# A nanobody against the ribonuclease P protein

A proline on a target strand sat in the middle of this binding site, with nanobody side chains gathered around its ring. It belonged to the ribonuclease P protein component from Acidobacteriota. All structures here were generated by a model, and their effects on binding were computed rather than measured.

The target sequence: MSLPGVGGRDGNASERSPFPPRLRLTSRRQYQAVYKNGRRTGTMSFTMFGLPNDQGGPRLGITVTRKVGNAVRRNRIKRLFREIFRQNLHQFDAALDLVINAHRGIDTDQFRALESEFLITFRRLARGTRN

The starting nanobody, numbered sequentially rather than by an antibody scheme: QVQLQESGGGLVQAGGSLRLSCAKSGRTSSIAVTGWFRQAPGKEREFVAAILDWNGYTNYADSVKGRFTILRDKGMNTAYLQMNSLEPEDTAVYYCAASRILTFRRSKFDFWGQGTQVTVSS

In silico complex, binder last:
């Protein structure tokens, strides 16, 4: 929500939108490329898939099936992952297309714990087989 | 930690072919991506091709798609760049490079060979 009196026209709208196109996977084809060719690793809360891209930065896709919960819960999970991703863009030093598959038991009340899981998982996924 | 040694460069006529090799030694199990970059005189080093060591997925610069093929041997100790239909604009020093991170970004490649010259005459 922008403040009154700030030039809140077109210049600010894209920065306040939930998820600009340049940061997200938008098509089934993009998701399938990551599922088919990407590296996979998971936690108790989610599975992360990652495939390097040449788009200049990371992009995020999120899959939350009906097995995970009702529409309200699924939308909350999607919003949480988008926010984690957006708040931590500076920490994604690999330009990966990422897909997150949320698990049924994910705890949406634990933002900081989920954030930590996400970042640790990203670092594991982005590195070679041994360090 | 990781040493890279290129070979196979040389002089070739336009339309011809060359195969470059990159031998990898040292802690090669830590490598996530192997790639080729090139640098023409007066220009910045640019991405040519890369292969994910994990599964063999490849990516190419638009300027070389359909003409160049990156390959690796089964042991993943040697990477190759097969260059077909060479043009004078392909003249450059070619560098083998490797990254411990899943990325195609030049700045994240930590290991570099000394380079091998490819010259394409018209």
């Amino acid at each position: 929500m922008s403040l009154p009196g700030v030039g809140g026209r077109d210049g600010n709208a894209s920065e306040r939108s939930p998820f600009p196109p340049r940061l997200r996977l938008t098509s089934r084809r993009q998701y399938q490329a990551v599922y088919k060719n990407g590296r996979r690793t998971g936690t108790m809360s989610f599975t992360m898939f990652g495939l390097p891209n040449d788009q200049g930065g990371p992009r995020l896709g999120i899959t939350v099936t009906r097995k995970v919960g009702n529409a309200v819960r699924r939308n909350r999970i999607k919003r949480l992952f988008r926010e984690i991703f957006r708040q931590n863009l500076h920490q994604f030093d690999a330009a990966l297309d990422l897909v997150i598959n949320a698990h049924r038991g994910i705890d949406t009340d634990q933002f900081r714990a989920l954030e930590s899981e996400f970042l640790i998982t990203f670092r594991r996924l982005a590195r070679g087989t041994r360090n | 930690q990781v040493q890279l040694q290129e070979s196979g460069g040389g002089l070739v006529q336009a339309g011809g072919s060359l195969r470059l090799s990159c031998a990898k030694s040292g802690r090669t199990s830590s490598i996530a991506v192997t790639g080729w970059f090139r640098q023409a005189p007066g220009k910045e080093r640019e991405f040519v091709a890369a292969i994910l060591d994990w599964n063999g997925y490849t990516n190419y610069a638009d300027s070389v798609k359909g003409r160049f093929t990156i390959l690796r041997d089964k042991g993943m100790n040697t990477a190759y760049l097969q260059m077909n239909s060479l043009e004078p604009e392909d003249t450059a020093v070619y560098y083998c490079a490797a990254s411990r991170i899943l990325t195609f970004r030049r700045s994240k490649f930590d290991f570099w060979g000394q380079g091998t010259q490819v010259t394409v005459s018209s």

That proline was target P52, touched by binder L52 in CDR2 and by L102 and F104 in CDR3. Nearby, binder W54, N55 and Y57 met the target's N37–R39 stretch. Each mutant was compared with the baseline, the best design up to that point. All mutations were in the binder.

## Around the proline and its neighbors

The first mutant, S29Y with L102F, underperformed badly in silico. Binder S29 had rested on target R130, while L102 had nestled among R39, P52, L125 and A126 and shared a backbone hydrogen bond with A126. The mutant could not be placed reliably on the target. A phenyl ring may have been too bulky for the leucine's niche, though S29Y could also have been responsible.

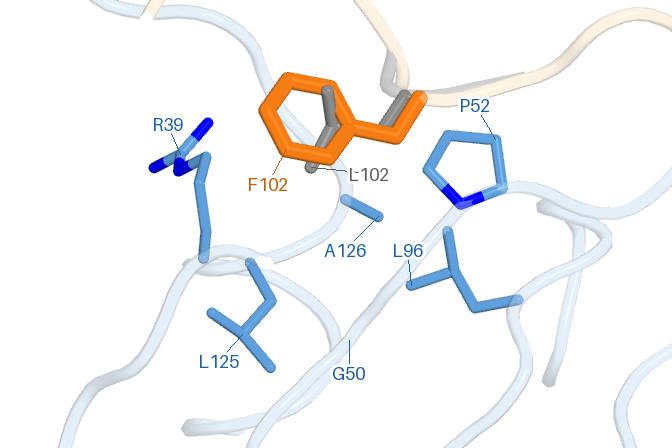
L102F beside target R39, P52, L125 and A126, with the old side chain gray, the new one orange and the target blue. Throughout, dashed lines are the polar contacts of just the one model drawn; some don't hold up in repeat predictions, and the text doesn't count them.

R100L with F104W came out ahead in the prediction and became the baseline. Position 100 kept its hydrogen bond to target G128, a backbone interaction that needed no arginine. W104 still lay against target P52 and N53 and added a hydrogen bond to the P52 backbone, although binder R105 slipped off target A95. The indole NH, which phenylalanine lacks, offered a plausible reason for the gain.

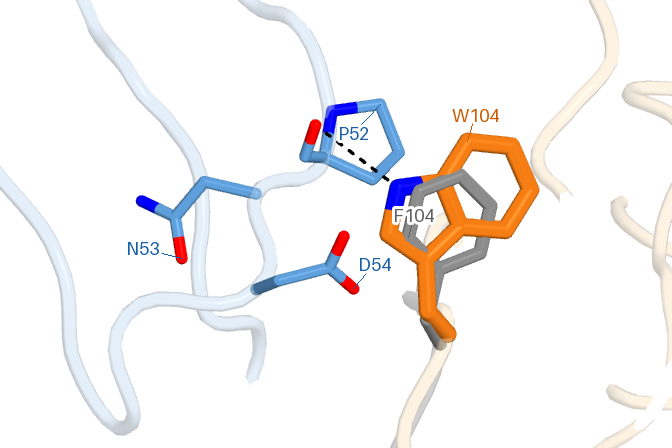
F104W beside target P52, N53 and D54.

With W54E and W104L, predicted binding was sharply reduced. Binder W54 had covered target G38, R39, T129 and R130, and W104 had held the proline. No trustworthy pose emerged, perhaps because both patches lost a broad aromatic surface at once.

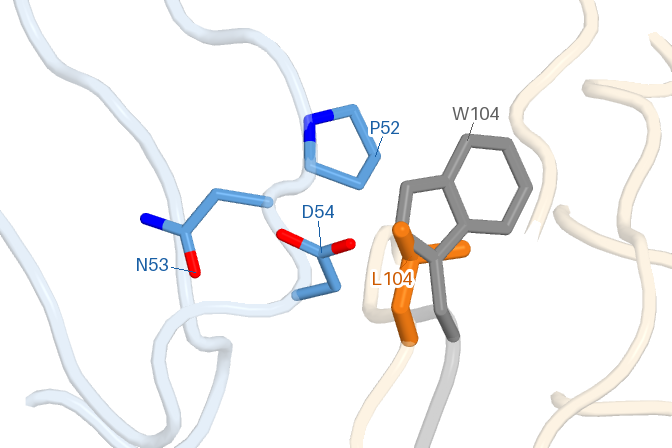
W104L beside target P52, N53 and D54.

W54F with D110V outperformed the baseline in silico, and both mutations were kept. Binder F54 gave up target T129 and R130 but stayed on G38 and R39, where glycine's lack of a side chain can let a flat ring approach the backbone. Position 110 had no lasting contact before or after, so the contacts left the gain unexplained.

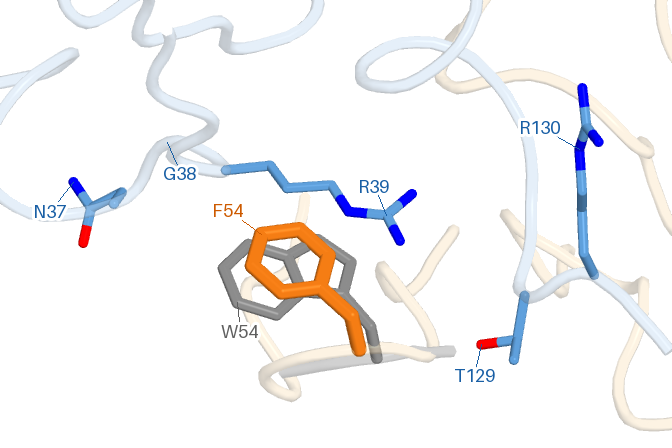
W54F beside target G38, R39, T129 and R130.

I101Y with W104Y fell behind in the prediction. Binder residue 101 traded target D93 and A94 for R127, and neighboring CDR3 contacts shifted. Y104 still touched target P52 but lost N53 and the backbone hydrogen bond, suggesting that a phenol could not stand in for the indole.

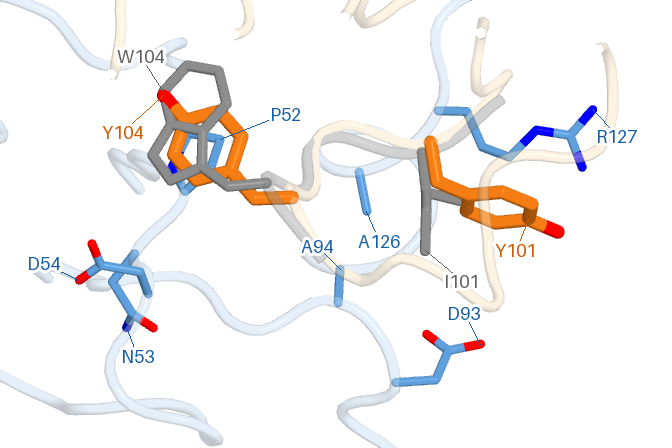
I101Y and W104Y among target P52, N53, D93, A94 and R127.

## The rim and the target's N37–L51 patch

D53E with R106I left predicted binding essentially unchanged, so the baseline stayed. Neither binder position engaged the target steadily in either form, which probably explained why even losing a charge mattered little.

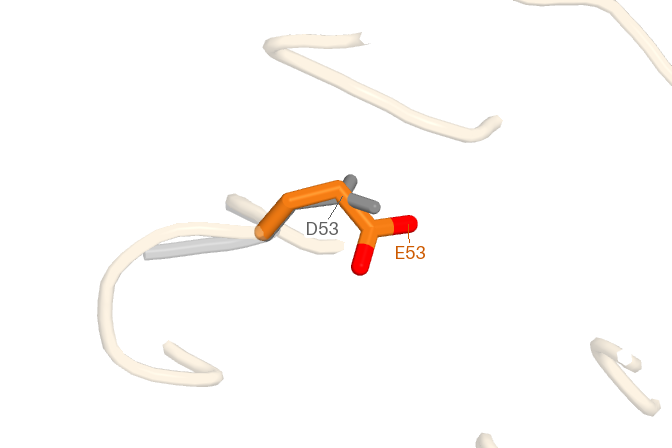
D53E, with no target residue close enough to be drawn.

S30D with Y57D came out far behind in the prediction. Binder residue 30 only grazed target G128 either way. Y57, however, had leaned on target N37 and L51, which the short aspartate hardly reached. Replacing a ring with a charge beside a hydrophobic leucine was the likelier cost, and new CDR3 contacts did not make up for it.

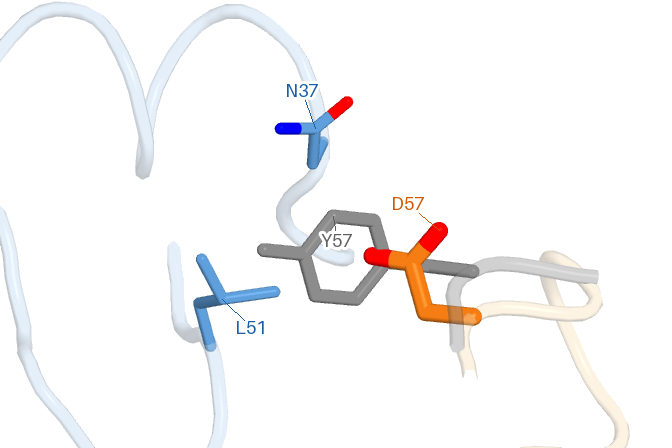
Y57D beside target N37 and L51.

For R106I with S107E, the prediction hardly moved, and neither was adopted. The pair made CDR3 more negative, but both positions remained without a stable partner on the target.

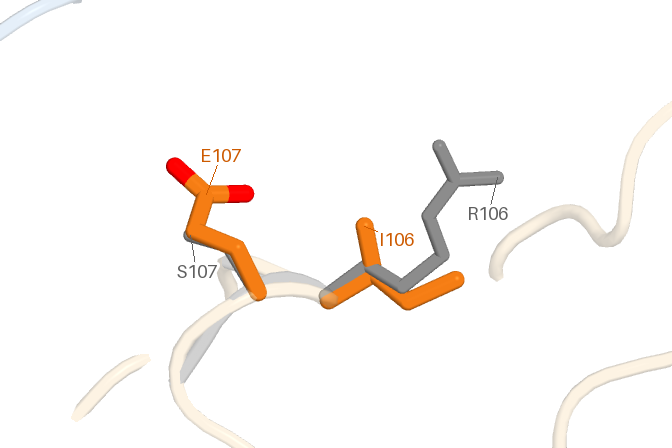
R106I and S107E, with no target residue close enough to be drawn.

## The target's D93–L96 stretch and C-terminal helix

Predicted binding was improved by A32N with R105Q, which became the baseline. Binder A32 had only brushed the target, whereas N32 hydrogen-bonded to R39 and the R127 backbone. Q105 replaced a loosely placed arginine, settling on target A95 and bonding to its backbone. Amides suit such sites because they can both donate and accept hydrogen bonds. Binder K108 also bonded to the target's D93 backbone, L102 shifted from L125 to L96, and L100 lost its bond to G128.

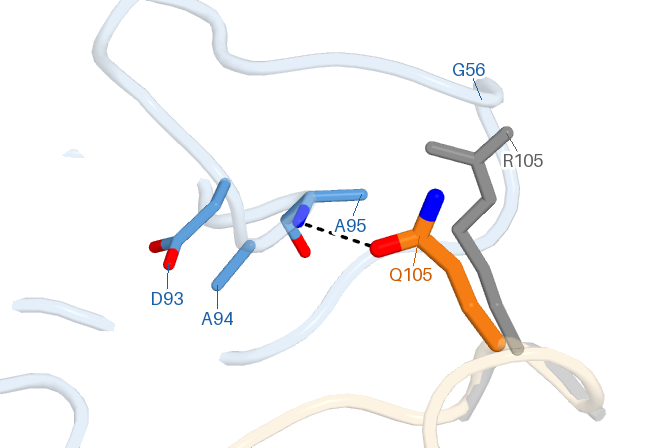
R105Q beside target G56, D93, A94 and A95.

L102I with K108R underperformed in silico. I102 kept the leucine's partners, target R39, P52, L96 and A126, and R108 kept the bond to the D93 backbone while adding some packing. The contacts did not explain the decline, though isoleucine's branch near the backbone may have fitted less comfortably.

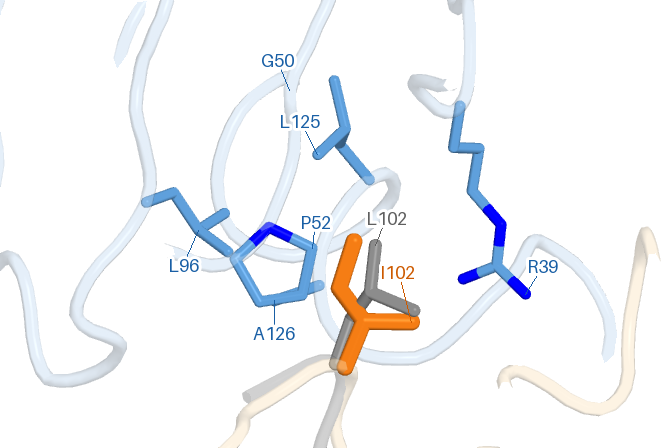
L102I among target R39, P52, L96 and A126.

S30E with L100P finished level in the prediction and was set aside. Binder residue 30 lost a faint touch on target N131, and P100 skimmed A126 and R127 as leucine had. Both positions appeared peripheral.

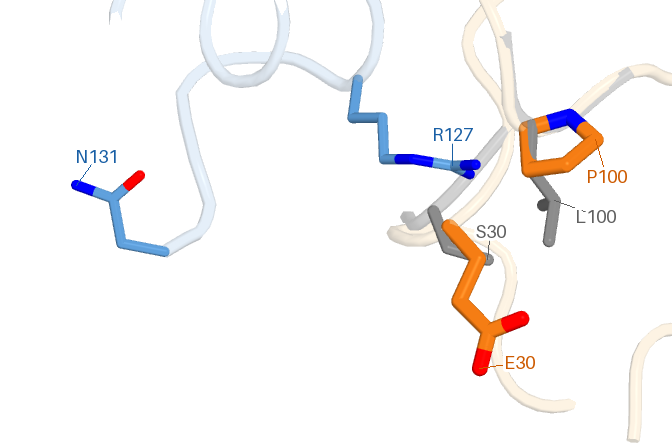
L100P and S30E, with target R127 and N131.

N32A with D53E also left predicted binding about the same, and the baseline kept N32. Binder residue 53 again had no steady partner. The alanine forfeited the hydrogen bonds to target R39 and R127, and Q105 lost its bond to A95, while L100 regained G128 and L102 returned to L125. The loops seemed to have two comparable arrangements, which cautioned against crediting the earlier gain to N32.

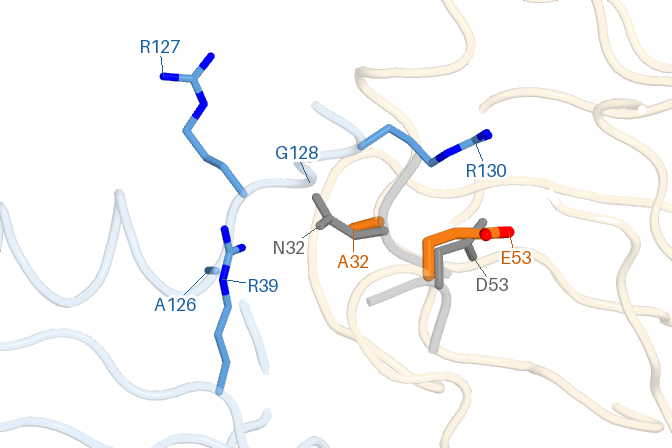
N32A and D53E, with target R39, A126, R127 and G128.

## The target's G38–R39 and P52–D54 faces

F54E with T103D underperformed by a wide margin in silico. The nanobody adopted a different pose, with E54 leaving target G38 and R39 for T65 and R66. Binder residue 103, formerly just grazing target P52, A94 and A95, formed a salt bridge with R40 and a hydrogen bond with T47. The acids found basic neighbors, but apparently at the expense of the original fit.

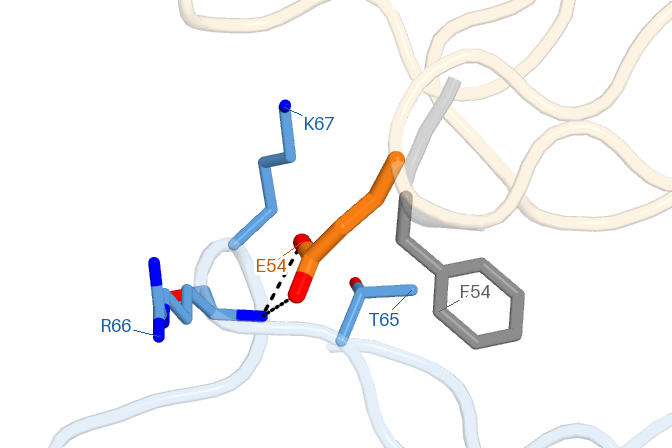
F54E near target T65, R66 and K67, with the old binder laid onto the new pose.

N32A with F54I greatly reduced predicted binding. Binder I54 retained target R39 but lost G38, and the hydrogen bonds from N32, Q105 and K108 disappeared. Since N32A had been tolerated before, suspicion fell on F54I: a branched chain probably could not lie against glycine as a flat ring did.

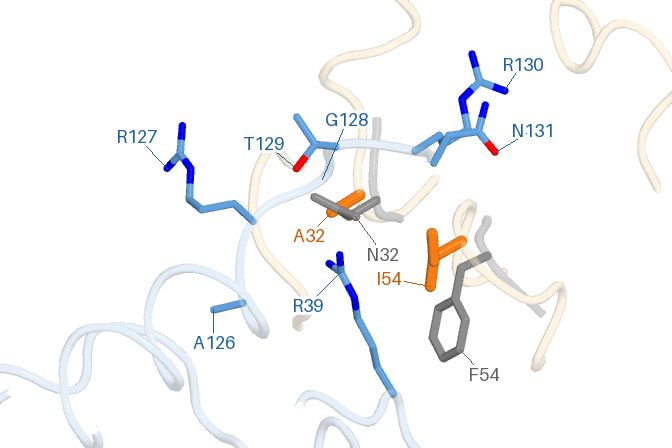
F54I and N32A, with target R39, R127 and G128.

N59Y with W104H ended far behind in the prediction. The two binder positions swapped hydrogen-bond partners: Y59 left target D54 for the P52 backbone and packed on the proline, while H104 did the reverse, still touching P52 and N53. Hydrogen bonds alone thus seemed insufficient. The smaller ring at 104 or crowding by Y59 may have been at fault.

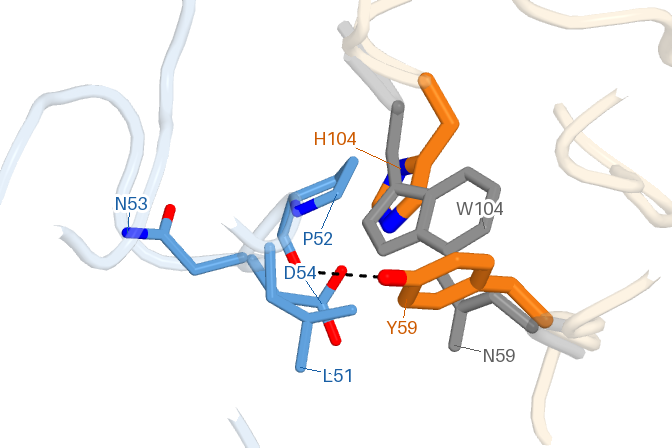
W104H and N59Y beside target L51, P52, N53 and D54.

F54H with K108H underperformed the baseline in silico. Binder H108 preserved the bond to the target's D93 backbone, though histidine would largely lack lysine's charge. H54 touched target R39 but not G38, suggesting that a small, polar ring covered this patch less well.

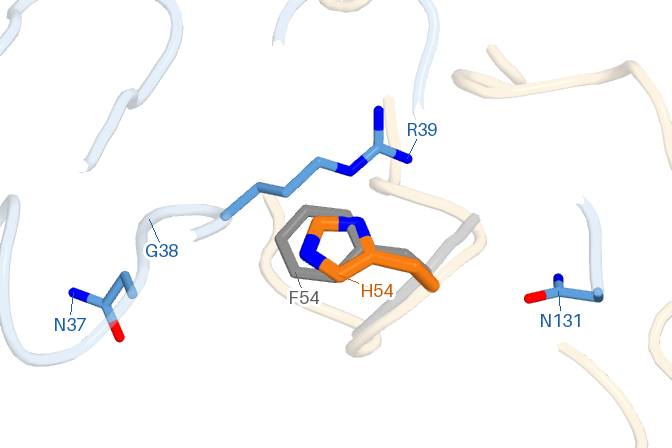
F54H beside target N37, G38 and R39.

## What the target wanted

The best design carried A32N, W54F, R100L, F104W, R105Q and D110V. It came out far ahead of the start in predicted binding, with a confidently modelled interface.

Its sequence: QVQLQESGGGLVQAGGSLRLSCAKSGRTSSINVTGWFRQAPGKEREFVAAILDFNGYTNYADSVKGRFTILRDKGMNTAYLQMNSLEPEDTAVYYCAASLILTWQRSKFVFWGQGTQVTVSS

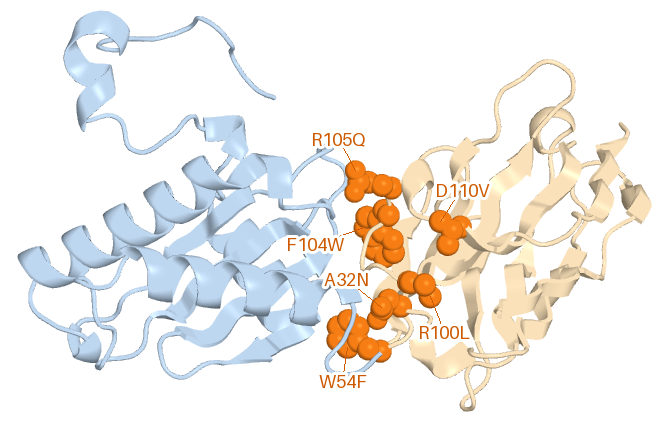
The final complex, with the target pale blue, the binder pale orange and side chains that differ from the start as orange spheres.

Mutations always came in pairs, so individual roles remained inferences. The predictions favored large aromatics at three binder positions: phenylalanine at 54 over target G38 and R39, tyrosine at 57 against N37 and L51, and tryptophan at 104, covering P52 and bonding to its backbone. They favored leucine at 102 in the niche formed by target R39, P52, L96 and A126.

Around that core, the preferred model used binder Q105 and K108 to reach the target's D93–A95 backbone, and N55 and N59 to bond with target N37 and D54. Binder N32 appeared optional, and positions 30, 53, 100, 106 and 107 looked tolerant. The predictions argued against acids at binder 54 or 57, isoleucine or histidine at 54, smaller side chains at 104, and reshaping L102.